Engineer: The target is an SCP2 domain-containing protein from Chloroflexota, possibly just one domain: MPLTIAELMSKMPGAFLPEKATGVDAVVHFKFTGTEPGEWNATIREGKCEVAQGIPRKEPNMTLTADSADYIKIFTGELDGMKAFMEGKIKLGGDLNLAMKLMQMFKIR

The starting binder is a nanobody: QLQLVESGGGLVQAGGSMRLSCAASRNDPEMLRGWHRQAPGKQRELVAKILREYTFYADSVKGRFTISRDNTKNTVYLQMNSLKVEDTAVYYCAAYVIRTGLSYWGQGTQVTVSS

Computed backbone of the complex, before any changes:
Amino acid sequence: MPLTIAELMSKMPGAFLPEKATGVDAVVHFKFTGTEPGEWNATIREGKCEVAQGIPRKEPNMTLTADSADYIKIFTGELDGMKAFMEGKIKLGGDLNLAMKLMQMFKIR
Amino acid sequence: QLQLVESGGGLVQAGGSMRLSCAASRNDPEMLRGWHRQAPGKQRELVAKILREYTFYADSVKGRFTISRDNTKNTVYLQMNSLKVEDTAVYYCAAYVIRTGLSYWGQGTQVTVSS
């Protein structure tokens, strides 16, 4: 099933696992390259995840940069997030502990 | 400001071993440390990376090279075994400071593998 970045980002709130995000109050900035370039932001707080297109209005706690096709594979579970980071398929900036928790906060489909 | 200093390069016979060192001027617990290399006429390529307990190796060096770190000395090592002529390159150590998003490079050290 071909998933687009817009579809993926719209599905993130529904894939969110609040029990994995206890005490998290964070803004995440996503920067996509490749065939579906664009910027998105997620706000995680009070057990909820909200996603919108565009740069975040508040200074992000972390930034994730990736080719859109690689990010889709991470979300679907075809590519392990930590392995992708070490291979250079994604770039992380900011709070590394948050980035590692983020990989656990969403259902893999 | 972060400075990286490589040492340990030189001339080695094929089949031999060599260890490179990369000392960092300060400790930063959220650094992705690694090694890249550039052979004459080729683009710089990743060789190995280390972050905390995680390591990554290029396919061309798996099983022959080992990256490790000594946090008490802010130093990362690349142990290179079973060296081949095609490993000849200038080796650069690198650090990516995740908190700031900034990358730093050493000056490079020549490794020459003779047949």

Where do they meet?

Analyst: The binder covers a hydrophobic patch on the target's helices, formed by Met82, Phe85, Met86, Leu96 and Met100, and hydrogen-bonds to the target backbone at Leu92 and Gly94. Numbering is sequential along each chain, not an antibody scheme. All structures and binding changes here are predictions rather than measurements.

Engineer: Binder Arg52 touches target Leu96 and hydrogen-bonds to Asn97, while Phe56 rests on target Met86 and Glu87. What do Arg52Asn and Phe56Met do?

Analyst: Computed binding goes down sharply. Met56 keeps both partners, but Asn52 only grazes target Met100, so losing arginine's contacts is the likelier cause.

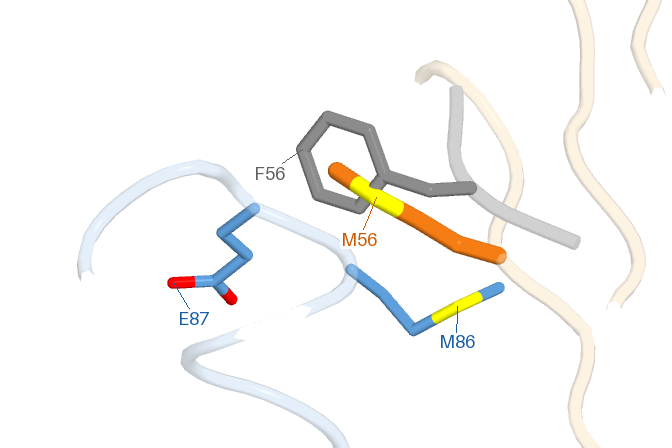
Phe56Met by target Met86 and Glu87, with the old side chain gray, the new orange and target residues blue. These views use one predicted model apiece and draw its polar contacts as dashes; the discussion ignores those that don't recur across predictions.

Engineer: Tyr54 lies against target Met82, Met86 and Met100. What about Tyr54Val with Arg52Asn?

Analyst: The modelled interaction gets much weaker, with no reliable placement of the binder. Both shorter side chains may fail to reach the helices.

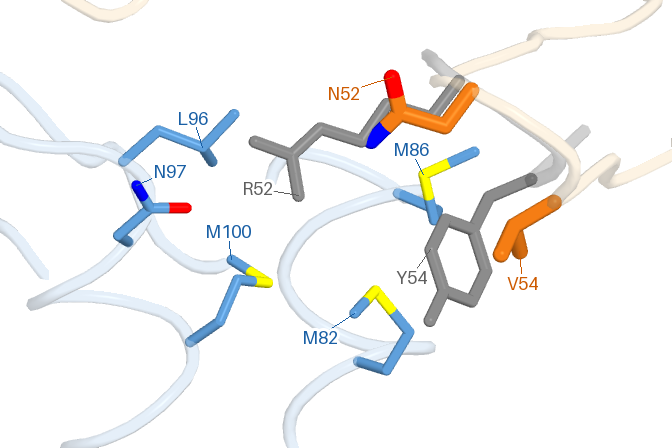
Tyr54Val and Arg52Asn by target Met82, Met86, Leu96, Asn97 and Met100.

Engineer: And Tyr54Ala with Leu32Phe, where leucine contacts target Phe85 and Met86?

Analyst: The predicted effect is strongly negative. The pose is uncertain, but alanine may leave a gap while phenylalanine crowds its neighbors.

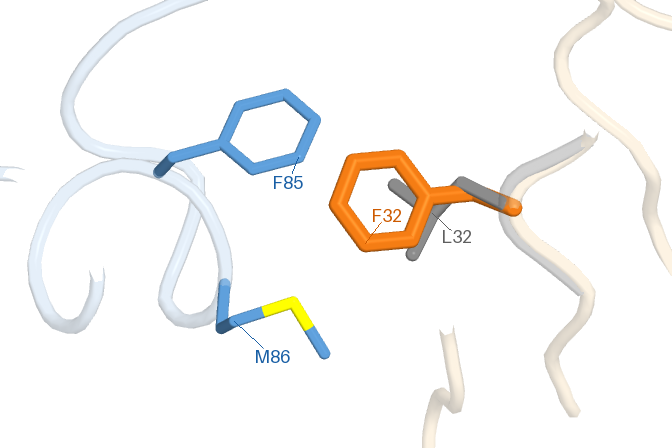
Leu32Phe overlaid on the earlier pose, by target Phe85 and Met86.

Engineer: Ile50 grazes target Met86, and Tyr96 hydrogen-bonds to target Leu92's backbone. How do Ile50Pro and Tyr96Asp fare?

Analyst: They are predicted to destabilize the complex greatly, leaving its geometry unclear. Proline could distort CDR2, and aspartate is probably too short for that bond.

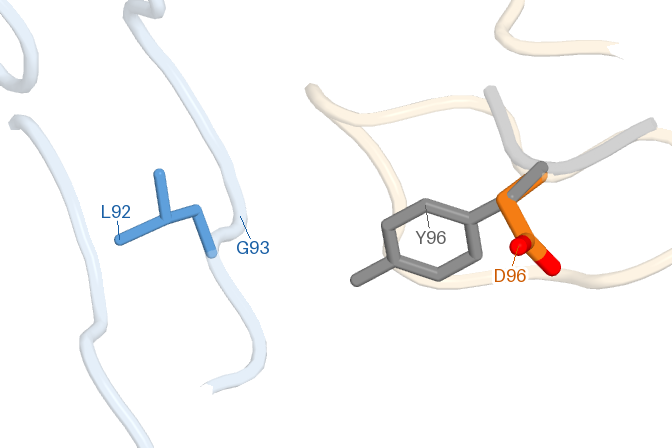
Tyr96Asp overlaid by target Leu92 and Gly93.

Engineer: What about Leu32Trp and Tyr96Trp, at those helix and backbone contacts?

Analyst: Computed binding falls steeply, and no dependable pose emerges. Tryptophan may be too bulky at either position.

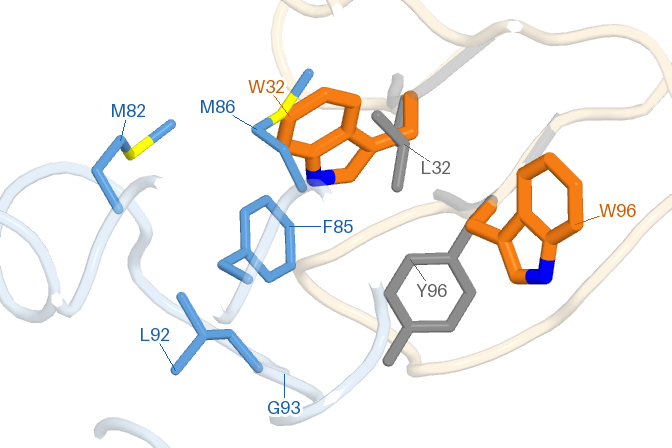
Tyr96Trp and Leu32Trp overlaid by target Phe85, Met86 and Leu92.

Engineer: Leu51 nestles among target Phe85, Met86 and Leu96. Suppose Leu51Phe comes with Tyr96Arg?

Analyst: The modelled interaction weakens. The binder shifts, putting Phe51 on target Met82 and Met86, and Arg96 on target Leu96. Hydrogen bonds to target Leu92 and Asn97 disappear, which plausibly contributes.

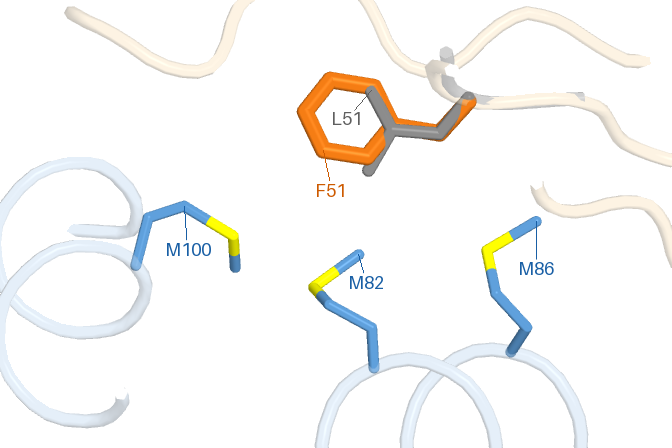
Leu51Phe by target Met82, Met86 and Met100, with the old binder overlaid on the new pose.

Engineer: Ile98 touches target Phe85, Gly93 and Leu96, and pairs backbone to backbone with Gly94. What of Ile98Leu plus Tyr96Met?

Analyst: Computed binding goes down. In a shifted pose, both residues meet target Leu96, and Leu98 also reaches Met100. Neither bonds to the target backbone, suggesting that hydrophobic contact alone is insufficient.

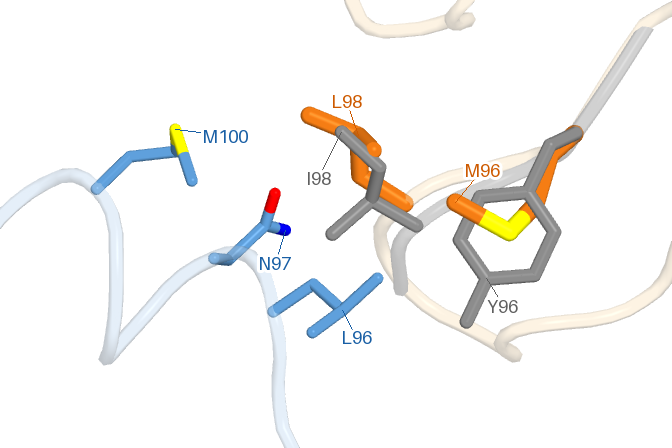
Ile98Leu and Tyr96Met by target Leu96, Asn97 and Met100, with the old binder overlaid.

Engineer: Glu30 leans on target Leu96. What follows from Glu30Leu and Ile98Ser?

Analyst: A large drop in computed binding. Leu30 meets target Asn97, and Ser98 meets target Asp95 and Leu96. The bond to target Gly94 goes, as does some packing by binder Leu51 and Arg52, perhaps because serine cannot anchor the loop.

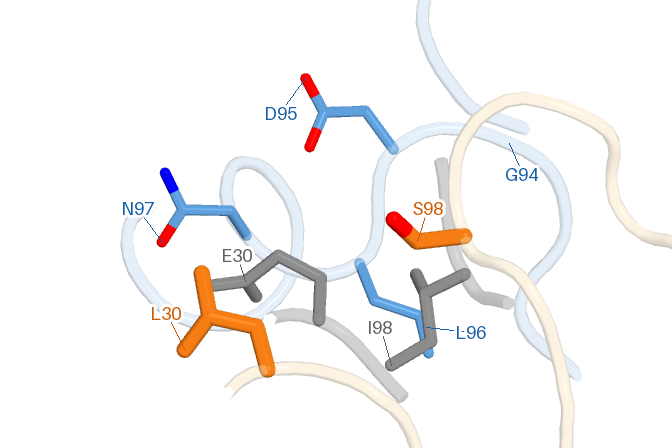
Ile98Ser and Glu30Leu by target Gly94 through Asn97, with the old binder overlaid.

Engineer: Arg99 just brushes target Gly94. How about Arg99Leu with Leu32Lys, Arg52Val and Ile98His?

Analyst: This mutant is predicted to destabilize the complex severely and has no trustworthy pose. Burying lysine and histidine against the hydrophobic patch could be costly.

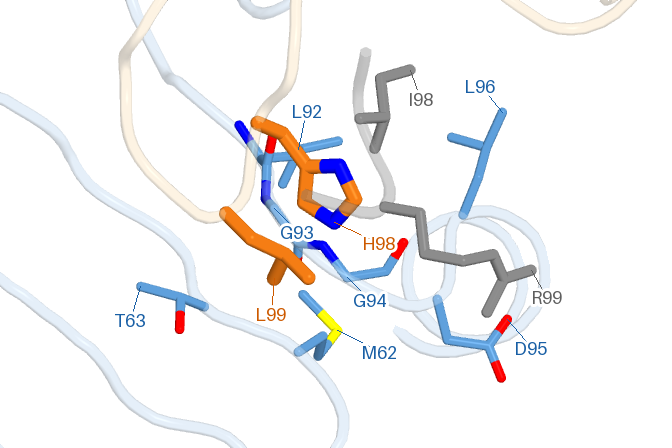
Ile98His and Arg99Leu overlaid by target Leu92 through Leu96.

Engineer: Thr55, like Ile50, skims target Met86. What about Ile50Val, Arg52Ser, Thr55Lys and Ile98Val?

Analyst: The modelled interaction becomes far weaker, with contacts unresolved. Shortening Arg52 and Ile98 is a plausible cause, though neither swap is isolated.

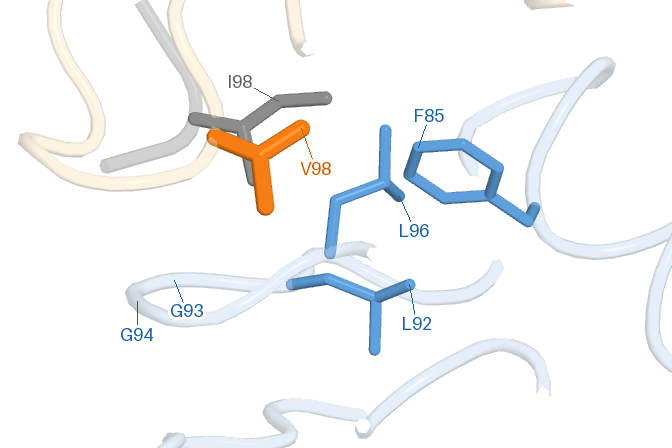
Ile98Val by target Phe85, Gly93, Gly94 and Leu96.

Engineer: And Glu30Asn with Tyr54Phe, facing target Leu96 and the methionines respectively?

Analyst: Computed binding goes up, and this becomes the working design. Both residues keep their partners, so those contacts don't explain the gain. Shedding a hydroxyl may suit the methionines, or shedding a charge may ease repulsion from target Asp95.

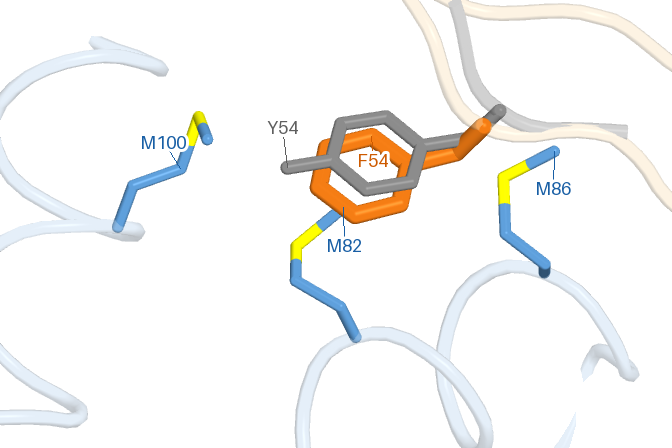
Tyr54Phe by target Met82, Met86 and Met100.

Engineer: Here Arg99 brushes target Gly94 and Asp95, while Gly101 has no lasting contact. What do Arg99Pro and Gly101Glu bring?

Analyst: A strongly negative predicted effect, without a settled pose. Adding proline while removing glycine might restrict CDR3 unfavorably in this sequence.

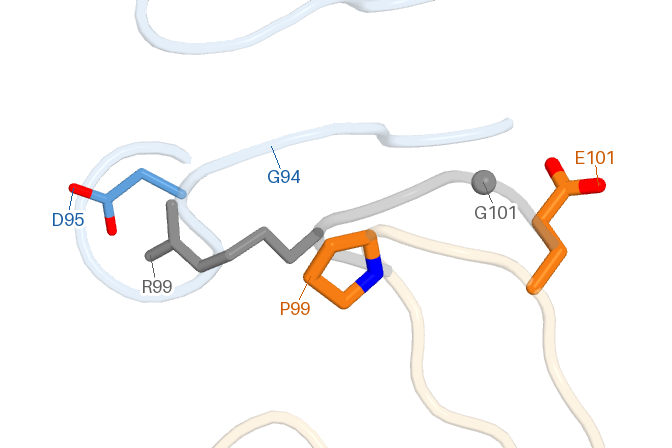
Arg99Pro and Gly101Glu by target Gly94 and Asp95.

Engineer: Lys49 now hydrogen-bonds to target Met86's backbone, and Tyr96 also touches target Lys91. What about Lys49Val, Leu51Phe, Thr55Val and Tyr96Asp?

Analyst: Computed binding drops heavily. The placement is uncertain, but removing side chains that bond to the target backbone probably hurts.

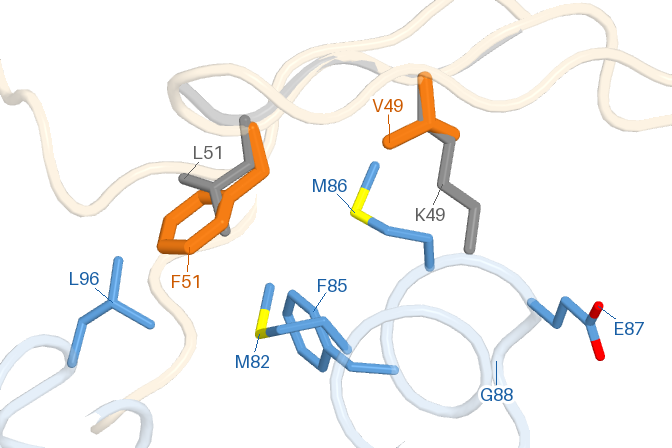
Leu51Phe and Lys49Val overlaid by target Phe85, Met86, Glu87 and Leu96.

Engineer: Binder Pro29 and Val97 lack steady contacts, and Thr55 and Arg99 only skim the target. How do Pro29Asp, Thr55Ile, Val97Asp and Arg99Pro fare?

Analyst: They are predicted to stabilize the complex, and all enter the working design. Asp29 grazes target Leu96 while Asn30 stops packing there, which hardly explains the gain. Loop shape may matter, and Pro99 is evidently tolerated in this company.

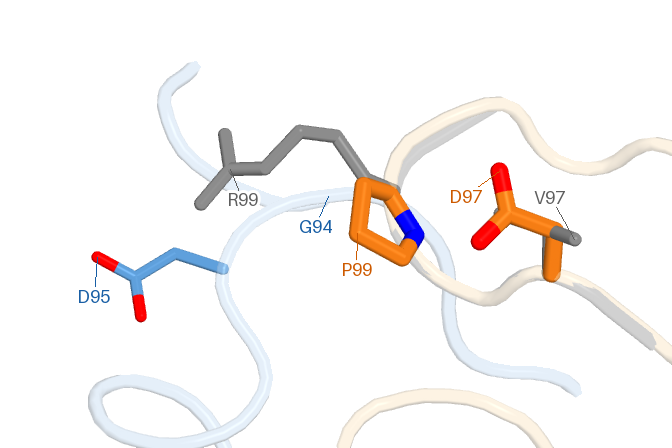
Arg99Pro and Val97Asp by target Gly94 and Asp95.

Engineer: Phe56 still rests on target Met86 and Glu87, and Gly101 remains free. What about Phe56Tyr with Gly101Glu?

Analyst: The modelled interaction gets stronger, so both join the working design. Tyr56 keeps the ring's contacts, and Glu101 reaches target Gly93. That added packing may help, although Gly101Glu also appeared in a losing mutant, and neither swap can take sole credit.

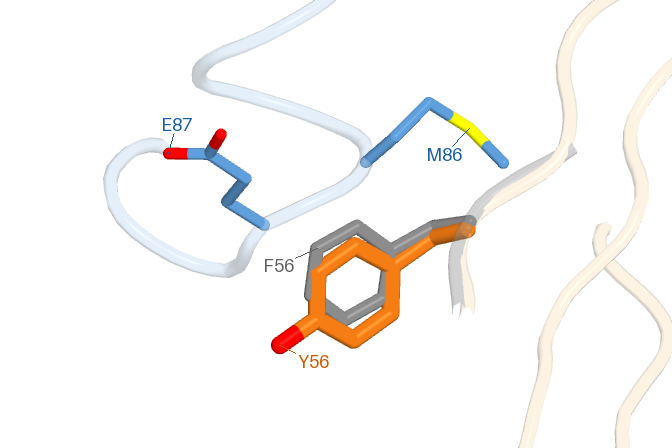
Phe56Tyr by target Met86 and Glu87.

Engineer: What if Glu101Arg changes that Gly93 contact, and Arg52Val the one with target Leu96 and Asn97?

Analyst: Computed binding goes far down. Arg101 keeps target Gly93 and hydrogen-bonds to Thr63, but Val52 has no steady partner and Leu32 leaves target Phe85. Those losses probably outweigh the new bond.

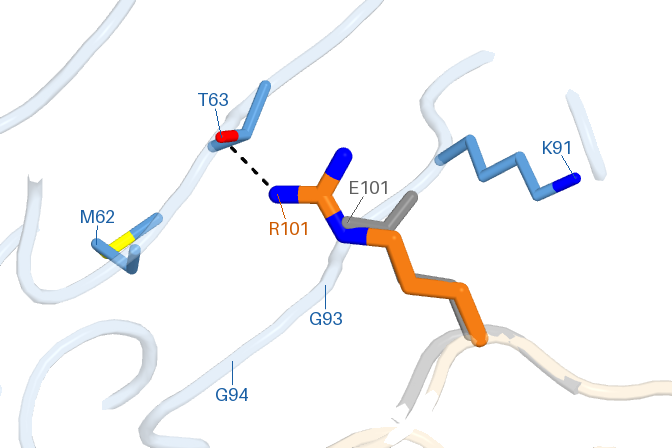
Glu101Arg by target Thr63, Lys91 and Gly93.

Engineer: And Leu32Val, Ile50Tyr and Leu51Asp, all around target Met86, together with Glu101Leu?

Analyst: The predicted effect is heavily negative, with no clear pose. Aspartate facing the hydrophobic patch is one likely cause.

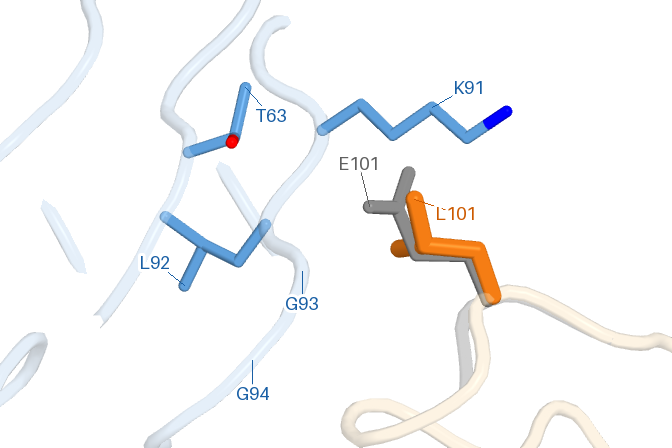
Glu101Leu overlaid by target Thr63, Lys91 and Gly93.

Engineer: Asp29, Ile55 and Pro99 lightly touch target Leu96, Met86 and Gly94, respectively. What of Asp29Tyr, Ile55Trp and Pro99Leu, plus Ile98Ser?

Analyst: The modelled interaction weakens greatly, and the binder cannot be placed reliably. Losing Ile98's packing may again be responsible.

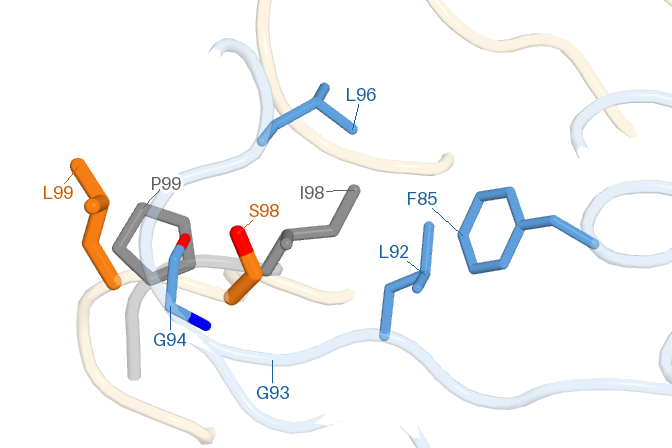
Ile98Ser and Pro99Leu overlaid by target Phe85, Gly94 and Leu96.

Engineer: How about Tyr56Asp, at the contact with target Met86 and Glu87, alongside Pro99Ala?

Analyst: Computed binding falls sharply. Asp56 still touches target Met86 but sits near the negative Glu87, suggesting repulsion. Ala99 grazes target Gly94, and added packing by Asn30 on target Leu96 and Ile98 on target Leu92 does not compensate.

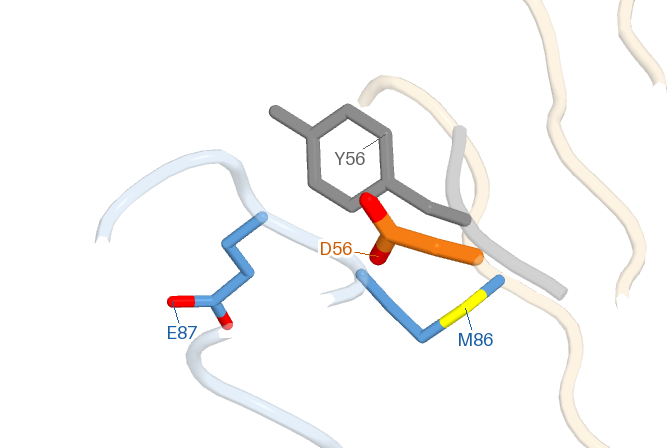
Tyr56Asp by target Met86 and Glu87.

Engineer: Which design comes out best?

Analyst: The one carrying Pro29Asp, Glu30Asn, Tyr54Phe, Thr55Ile, Phe56Tyr, Val97Asp, Arg99Pro and Gly101Glu. Its computed binding is far above the start's, with a confidently predicted interface: QLQLVESGGGLVQAGGSMRLSCAASRNDDNMLRGWHRQAPGKQRELVAKILREFIYYADSVKGRFTISRDNTKNTVYLQMNSLKVEDTAVYYCAAYDIPTELSYWGQGTQVTVSS

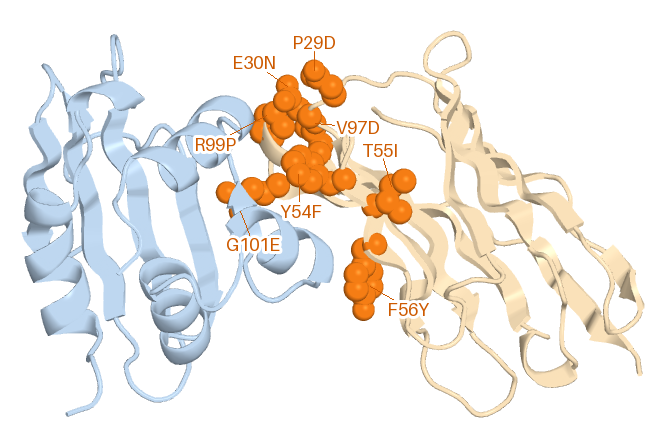
The final complex, with target pale blue, binder pale orange and changed side chains as orange spheres.

Engineer: What does this target want from a binder?

Analyst: The predictions favor aliphatic Leu32, Leu51 and Ile98 around target Phe85, an aromatic ring at binder position 54 against the methionines, and another at 56 over target Met86 and Glu87. They also favor keeping hydrogen bonds from Arg52 to target Asn97, and from Lys49, Tyr96 and Ile98's backbone to the target backbone at Met86, Leu92 and Gly94, respectively.

Predicted gains come with conservative ring swaps and changes at the rim. The results argue against shortening Arg52, resizing or adding polarity to the aliphatic core, and placing negative charge beside target Glu87. Because every mutant combines swaps, each positional preference remains an inference.